# Mutating a nanobody against the rhodanese domain of Cep41

The target is the rhodanese domain of centrosomal protein of 41 kDa B from *Xenopus laevis*.

Target sequence: EDCPFLLLDVRDRDSYDQCHIVGARNYPTAMLSRTMNPFTSEILEYRNAHGKIIILYDEDERIASQAATTMCERGFENLFMLSGGLKVISQKFPQGLT

Starting nanobody, numbered sequentially along its chain: QVQLVESGGGLVQAGGSLRLSCAASGSNLSNDPMGWYRQAPGKERELVAAIISILGITYYADSVKGRFTISRDNAKNTVYLQMNSLKPEDTAVYYCAAYRGFRPADYWGQGTQVTVSS

Folding the sequences together gives this model.
């Protein structure tokens, strides 16, 4: 049974490598901007799949909101954004970061 | 080694309530998603609700939205499923599961029977 949540960190690779939410995948906006194959196989498996949701986050919501808009325009209906981004999580749950 | 133990099942009249518990031991799962599944006789197991407690994110199947609430007590390392307004079609064995690192569920409880009579 696949996890119902796919958590995507849309910051660049250097930011992700420095610190990210445990279990998040890195999906930087440079990948989303590609003309060919912008979505990974895992993202496509979760796209509008029954019982699954995709959660985007960045540092504060700015980049994540742009990415969510783009993905929604591409037909994703099960997208959610982490309110307050990593700034909020790092204050409330530092043990959830790696 | 992670162990999950469900409790709180039983027989209840339609319209009644039950609260299921899933106690985790052997590892801290506070950062991992946890889910409740159910399986009625002759049917496939279905996801009922799931939670990422550190992010405050929950998921509910359409059939239980507004009636069921998933929550977690971090101090007790326990996940709960509050089931209100129960219907006969909610009758099933309920299982909890853990998704370590957001990977496919690799730990399951033994299940607890919920029977809703009309």
């Amino acid at each position: 049974e696949d996890c119902p949540f796919l958590l995507l960190d849309v910051r660049d690779r250097d930011s992700y490598d420095q610190c990210h939410i445990v279990g998040a995948r890195n999906y930087p906006t440079a990948m989303l901007s590609r003309t060919m194959n912008p979505f990974t196989s895992e993202i496509l498996e979760y796209r509008n799949a029954h019982g699954k949701i995709i959660i985007l986050y960045d540092e504060d919501e700015r980049i994540a909101s742009q990415a969510a808009t783009t993905m929604c325009e591409r037909g994703f209906e099960n997208l959610f954004m982490l309110s307050g981004g990593l700034k909020v999580i790092s204050q409330k749950f530092p043990q959830g970061l790696t | 080694q992670v162990q999950l133990v469900e409790s709180g099942g039983g027989l209840v009249q339609a319209g009644g309530s039950l609260r299921l518990s899933c106690a985790a031991s052997g590892s801290n799962l506070s950062n991992d998603p946890m889910g409740w599944y159910r399986q009625a006789p002759g049917k496939e197991r279905e996801l009922v609700a799931a939670i990422i407690s550190i992010l405050g994110i929950t998921y509910y199947a359409d059939s239980v939205k507004g009636r069921f609430t998933i929550s977690r007590d971090n101090a007790k390392n326990t996940v709960y499923l509050q089931m209100n307004s129960l219907k006969p079609e909610d009758t099933a064995v309920y299982y909890c599961a853990a998704y370590r690192g957001f990977r496919p569920a690799d730990y399951w409880g033994q299940g607890t029977q919920v029977t809703v009579s009309s």

All structures and effects described here are computed predictions, evaluated at the binding interface rather than measured.

## Ile51Met and Arg103Met

In the starting nanobody, the first working design, Ile51 in CDR2 grazes target Phe5 and Arg103 in CDR3 grazes target Cys3. With methionine at both positions, the mutant ranks far lower and is set aside.

Met103 reaches target Val22, but Met51 makes no consistent contact. The nanobody shifts, losing the hydrogen bond from its Asn31 to the backbone of target Gln95. Even peripheral residues may help set the binding orientation.

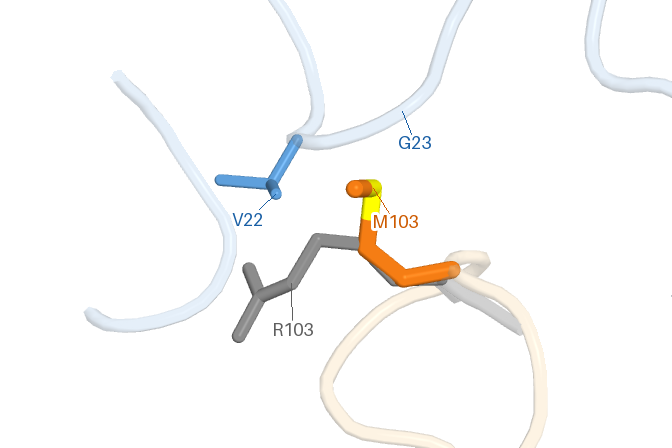
Arg103Met near target Val22 and Gly23, with the old binder overlaid on the new pose, the old side chain gray, the new one orange and target residues blue. Throughout, dashed lines are the polar contacts of just the one model drawn; the description keeps to bonds found in a majority of the models.

## Ile52Ser and Pro104Ser

Ile52 in CDR2 rests against target Phe5, and Pro104 in CDR3 against target Asp2. Two serines leave the ranking essentially unchanged, and the working design stays.

Ser52 still meets Phe5, while Ser104 only brushes target Glu1 and Asp2. New contacts elsewhere, including a backbone hydrogen bond from binder Gly101 to target Arg25, may offset the smaller side chains.

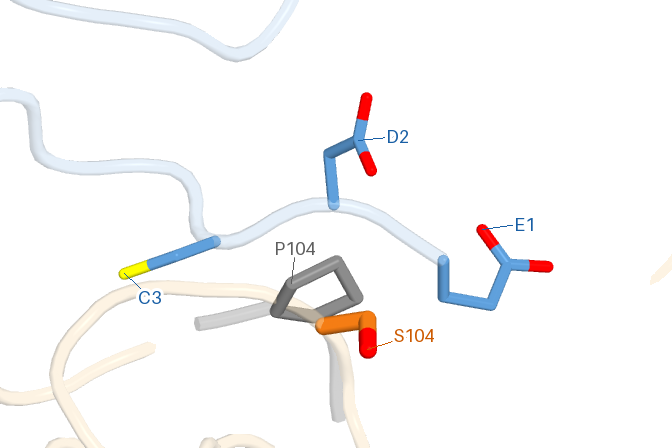
Pro104Ser beside target Glu1, Asp2 and Cys3.

## Ile52Val and Ile57Leu

Both CDR2 isoleucines touch target Phe5, and Ile57 also meets target Ile55. By the model, this mutant is much less likely to bind, and it is dropped.

No reliable complex emerges, so there are no contacts to explain the result. Preserving hydrophobic character does not guarantee a fit.

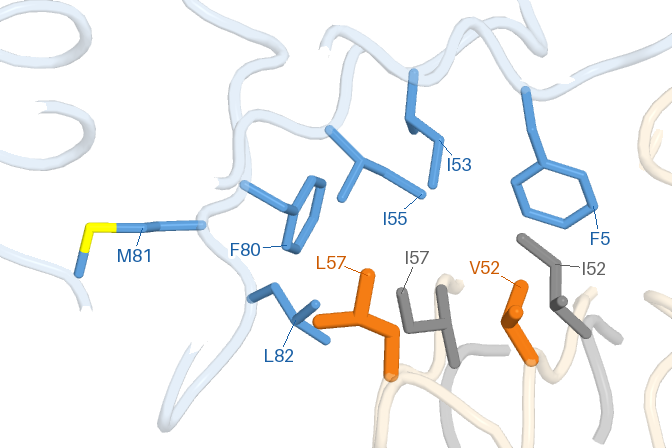
Ile57Leu and Ile52Val near target Phe5, Ile53, Ile55 and Leu82.

## Asn31His and Ile52Tyr

Asn31 in CDR1 hydrogen-bonds to the backbone of target Gln95, while Ile52 sits against target Phe5. The modelled interaction gets weaker, and neither mutation is kept.

His31 also hydrogen-bonds to Gln95, and Tyr52 still touches Phe5, but binder Pro104 leaves target Asp2. The bulky tyrosine may be harder to accommodate, although the histidine could also be responsible.

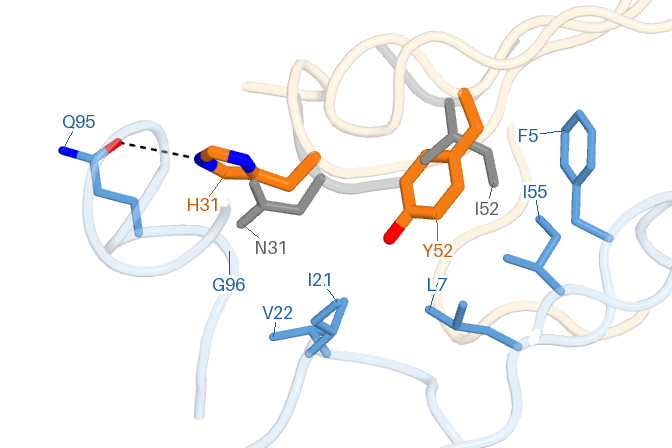
Ile52Tyr and Asn31His with target Phe5, Leu7, Gln95 and Gly96.

## Tyr99Ser and Phe102Tyr

These CDR3 aromatics cover the target's N-terminal stretch: Tyr99 contacts Asp2, Cys3 and Pro4, and Phe102 contacts Cys3, Phe5, Leu7 and Gly23. The mutant ranks far below the working design and is discarded.

The model cannot place it with confidence. Losing a whole ring at position 99 is a likelier cause than adding a hydroxyl at 102.

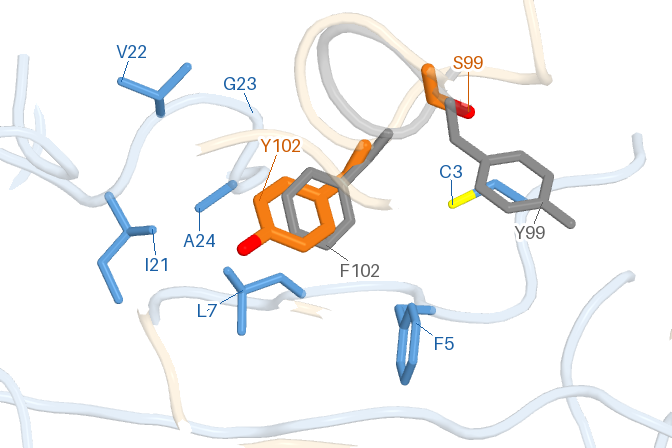
Phe102Tyr and Tyr99Ser near target Cys3, Phe5, Leu7 and Gly23.

## Ile52Arg and Tyr99Ser

Here Ile52, beside target Phe5, changes together with Tyr99, which lies along target Asp2 to Pro4. Binding is predicted to be much weaker, so the working design stands.

Again the docking is uncertain. The shared Tyr99Ser is suspect, but placing a charge against a hydrophobic surface could be costly too.

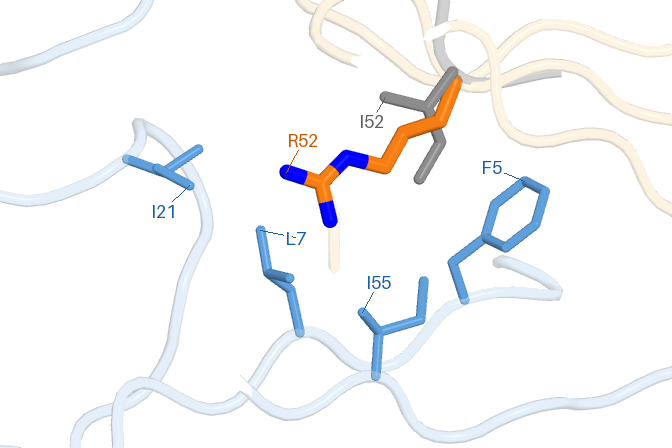
Ile52Arg overlaid on the earlier pose, near target Phe5, Leu7, Ile21 and Ile55.

## Ala50Gly and Ile54Val

In CDR2, Ala50 touches target Pro4 and Phe5, and Ile54 touches target Phe93. Trimming one carbon from each gives a mutant that ranks lower and is not retained.

Val54 keeps its contact, but Gly50 hardly reaches Phe5, and the salt bridge between framework Arg45 and target Glu1 disappears. The smaller residues probably loosen the fit.

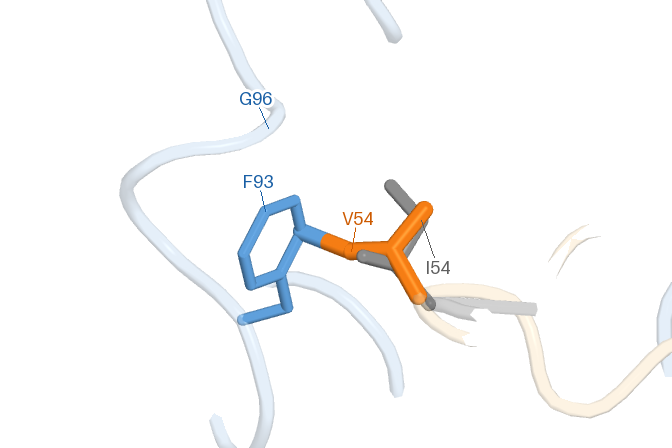
Ile54Val beside target Phe93 and Gly96.

## Gly101Asn and Pro104Arg

Gly101 in CDR3 skims target Gly23 and Arg25, while Pro104 lies against target Asp2. This mutant is predicted to bind more tightly and becomes the working design.

Arg104 forms a salt bridge with Asp2, suiting the target's acidic N-terminal end. Binder Asn101 and Phe102 make backbone hydrogen bonds to Arg25, and binder Arg103 pairs backbones with target Cys3. Together these plausibly outweigh losses elsewhere, including the bond from binder Asn31 to target Gln95.

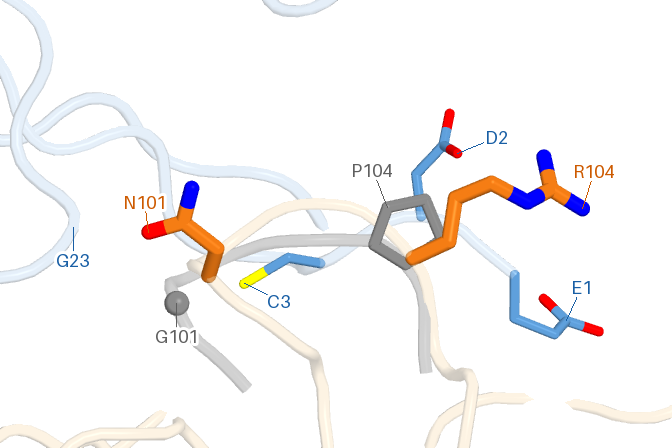
Pro104Arg and Gly101Asn with target Glu1, Asp2, Cys3 and Gly23.

## Ile52Ser and Ile57Val

In the working design, Ile52 touches target Phe5 and Ile57 touches target Ile55. Shrinking both makes no appreciable difference to the ranking, and the isoleucines stay.

Both new residues contact Phe5. Binder Ile54 gains target Ile89 and Phe93, while binder Asn101 loses its bond to target Arg25. Serine again appears tolerable at 52, perhaps because neighboring contacts adjust.

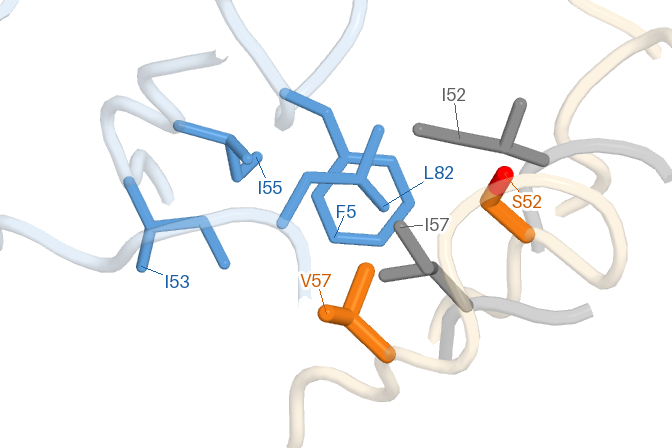
Ile57Val and Ile52Ser near target Phe5, Ile53, Ile55 and Leu82.

## Tyr99Ile and Arg104Ile

Tyr99 covers target Asp2 to Pro4, and Arg104 pairs with the charge of Asp2. With isoleucine at both sites, the model finds binding far less likely, and the pair is rejected.

No dependable pose results. A branched aliphatic side chain supplies neither a flat ring nor a positive charge, and either loss could matter.

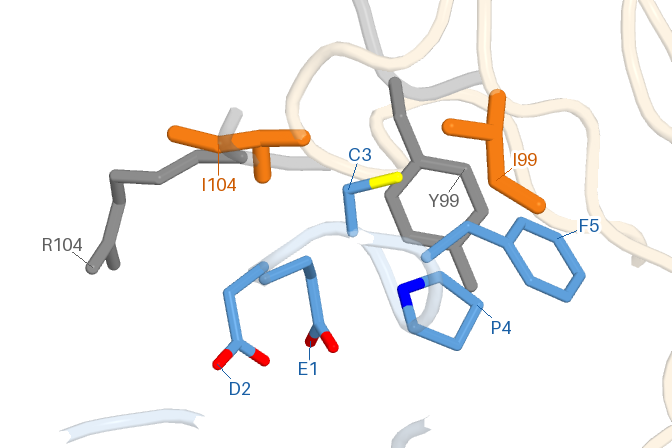
Tyr99Ile and Arg104Ile beside target Glu1 through Phe5.

## Ser53Trp and Phe102Tyr

Ser53 in CDR2 has no regular partner on the target, whereas Phe102 contacts target Cys3, Phe5, Leu7 and Gly23. The modelled interaction gets stronger, and both mutations enter the working design.

Trp53 reaches target Phe93, Tyr102 preserves the phenylalanine's contacts, and binder Asn31 regains its bond to target Gln95. The added aromatic contact is a plausible source of the gain, though it is not isolated. Tyrosine's acceptance at 102 also points to Tyr99Ser as the problem in their earlier pairing.

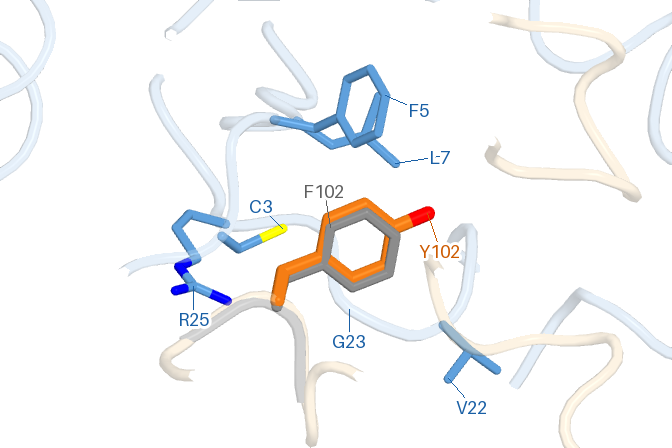
Phe102Tyr among target Cys3, Phe5, Leu7, Gly23 and Arg25.

## Pro33His and Arg104Leu

Pro33 in CDR1 nestles against target Cys3 and Phe5. Arg104 now makes only glancing contact with target Glu1 to Cys3. The mutant ranks much lower and goes no further.

Its placement is unresolved. Histidine may crowd the space that proline fills, while leucine removes a positive charge near acidic residues.

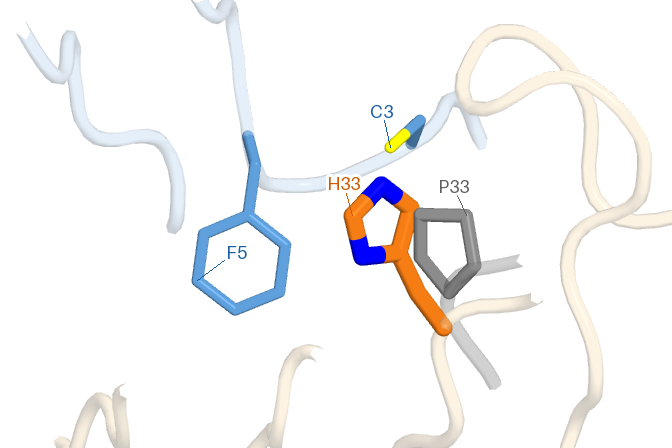
Pro33His beside target Cys3 and Phe5.

## Ile51Tyr and Ile52Met

Ile51 grazes target Phe5, and Ile52 meets it more fully. The mutant is predicted to bind much more weakly, leaving the working design in place.

Both replacements keep similar contacts, but binder Asn31, Trp53 and Leu55 lose their links to target Gln95, Phe93 and Ile21, respectively. This suggests that the mutations disturb the positioning of the surrounding loops.

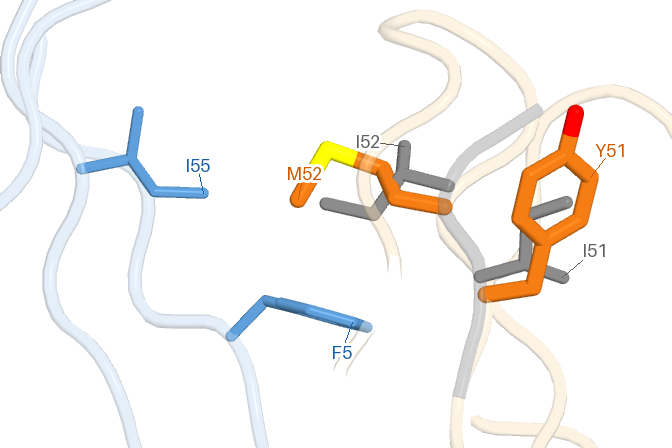
Ile52Met and Ile51Tyr near target Phe5 and Ile55.

## Leu55Pro and Arg104Thr

Leu55 in CDR2 fits among target Leu7, Ile21, Leu82 and Ile89, while Arg104 skirts target Glu1 to Cys3. By the model, the mutant is less likely to bind, and it is set aside.

Thr104 remains peripheral, and Pro55 touches target Phe93 in place of the hydrophobic cluster. Proline's short, constrained side chain probably cannot fill leucine's site.

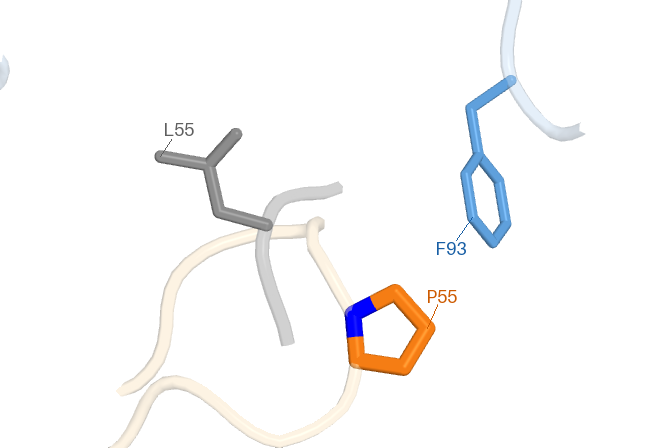
Leu55Pro beside target Phe93, with the old binder overlaid on the new pose.

## Ile51Leu and Ile54Glu

Ile51 lightly touches target Phe5, and Ile54 contacts target Phe93 and Gly96. The modelled interaction weakens, so both isoleucines remain.

Leu51 stays marginal, and Glu54 retains only Phe93. A carboxylate is probably a poor partner for that nonpolar ring, although the change at 51 may contribute.

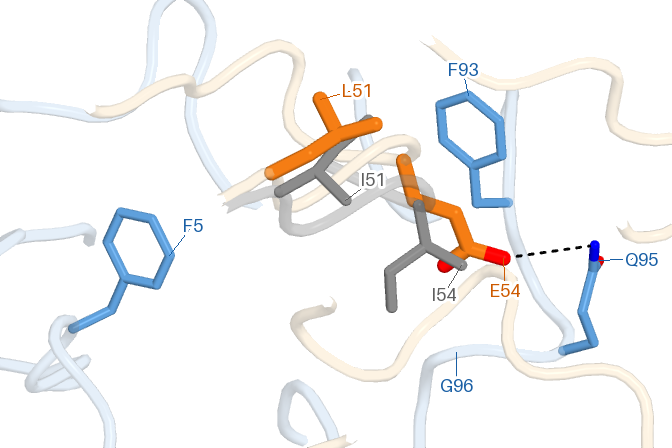
Ile54Glu and Ile51Leu with target Phe5, Phe93, Gln95 and Gly96.

## Ala50Arg and Arg104Asn

Ala50 lies against target Phe5, and Arg104 borders target Glu1 to Cys3. This combination ranks far lower and is dropped.

The model settles on no convincing complex. Arginine may be too large and polar for alanine's place, and asparagine gives up the charge near target Asp2.

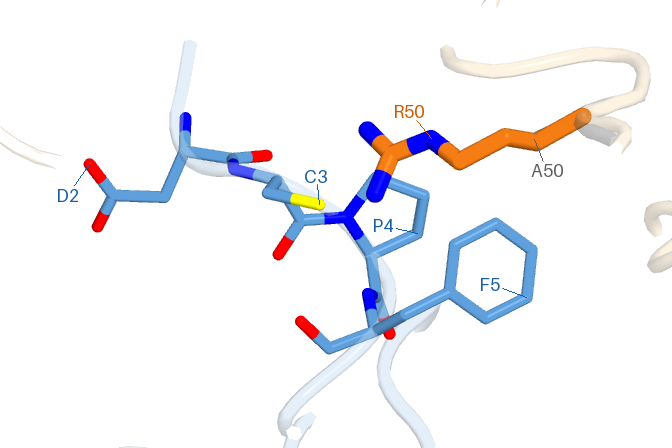
Ala50Arg overlaid on the earlier pose, beside target Asp2, Cys3, Pro4 and Phe5.

## Ile51Phe and Leu55Phe

Ile51 sits at the edge of target Phe5, while Leu55 occupies the cluster around target Leu7 and Leu82. With two phenylalanines, predicted binding is much weaker, and the working design is unchanged.

Both rings keep the old partners, yet binder Asn101 and Tyr102 lose their backbone hydrogen bonds to target Arg25. Extra bulk in CDR2 may disturb how CDR3 sits.

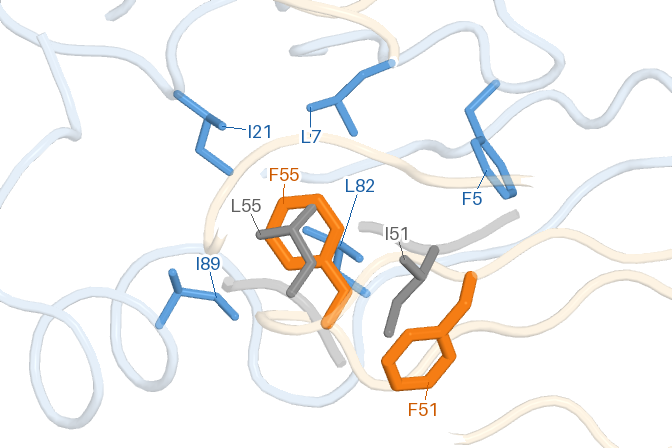
Leu55Phe and Ile51Phe with target Phe5, Leu7, Ile21, Leu82 and Ile89.

## Tyr59Leu and Tyr99Phe

Tyr59 in CDR2 contacts target Phe5, Gly51 and Ile53, and Tyr99 covers target Asp2 to Pro4. The mutant ranks higher and takes over as the working design.

Phe99 keeps the tyrosine's partners, suggesting that the ring matters more than the hydroxyl. Leu59 touches only Phe5, and binder Arg103 loses its backbone bond to target Cys3, so the contacts do not explain the gain.

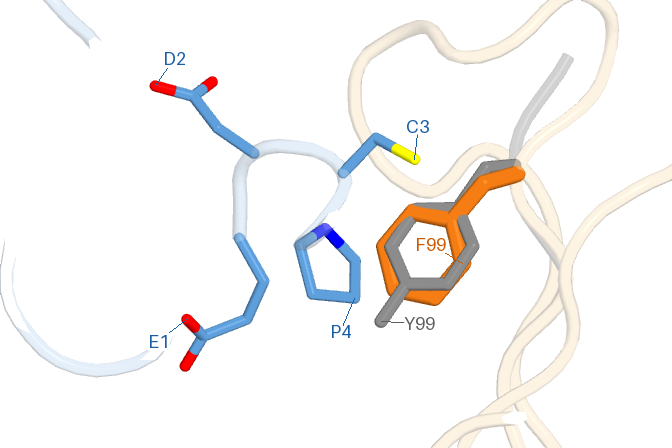
Tyr99Phe beside target Glu1, Asp2, Cys3 and Pro4.

## Pro33Val and Ile52Leu

Pro33 contacts target Cys3 and Phe5, and Ile52 also meets Phe5. The modelled interaction becomes much weaker, and neither mutation is adopted.

Both replacements hold those contacts, and Val33 adds target Pro4. However, binder Trp53 leaves target Phe93, and binder Leu55 loses target Leu7 and Ile21. Small shape changes near Phe5 seem to unseat the tip of CDR2.

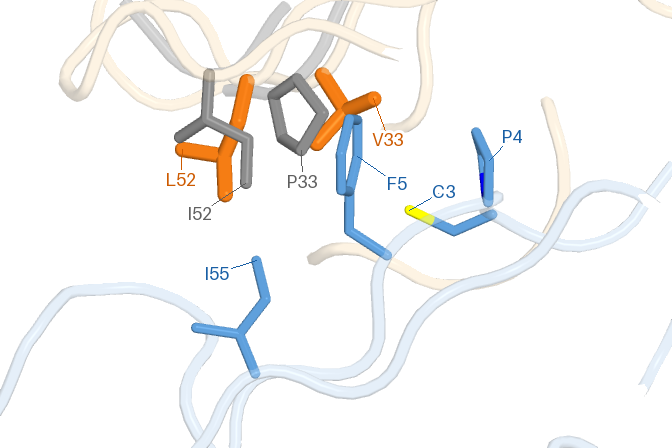
Pro33Val and Ile52Leu near target Cys3, Pro4, Phe5 and Ile55.

## What this target wants from a binder

The best design carries Ser53Trp, Tyr59Leu, Tyr99Phe, Gly101Asn, Phe102Tyr and Pro104Arg. It ranks far above the start, with a confidently predicted interface.

Final sequence: QVQLVESGGGLVQAGGSLRLSCAASGSNLSNDPMGWYRQAPGKERELVAAIIWILGITLYADSVKGRFTISRDNAKNTVYLQMNSLKPEDTAVYYCAAFRNYRRADYWGQGTQVTVSS

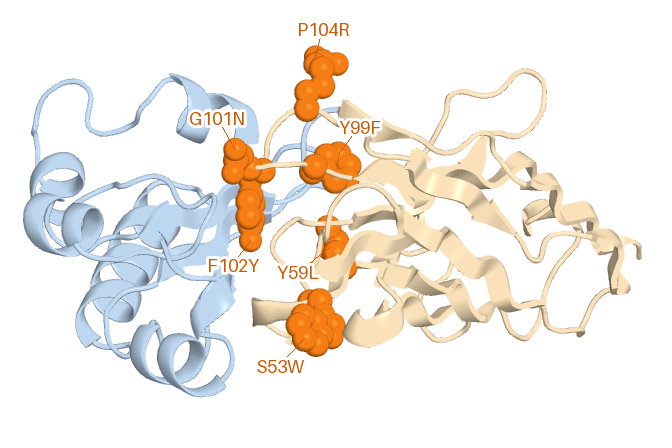
The final complex, with the target pale blue, the binder pale orange and side chains that differ from the start as orange spheres.

The predictions favor a close, largely nonpolar fit around target Phe5, supplied by binder Pro33, Ala50, Ile52, Ile57, Leu59 and Tyr102. Binder Leu55 fills the neighboring aliphatic cluster, while Trp53 and Ile54 cover target Phe93. An aromatic ring at binder position 99 suits target Asp2 to Pro4.

Polar contacts complete the modelled interface. Binder Arg45 and Arg104 pair with target Glu1 and Asp2, binder positions 101 and 102 make backbone hydrogen bonds to target Arg25, and binder Asn31 bonds to target Gln95.

Because mutations come in pairs, individual preferences remain inferences. The predictions disfavor losing the ring at 99 or the arginine at 104, adding charge against the hydrophobic surface, and replacing Pro33, Ala50, Ile51 or Leu55. At 52, only mutants with serine match those with isoleucine. Even conservative hydrophobic swaps in CDR2 call for caution, since a residue can keep its own contacts while its neighbors lose theirs.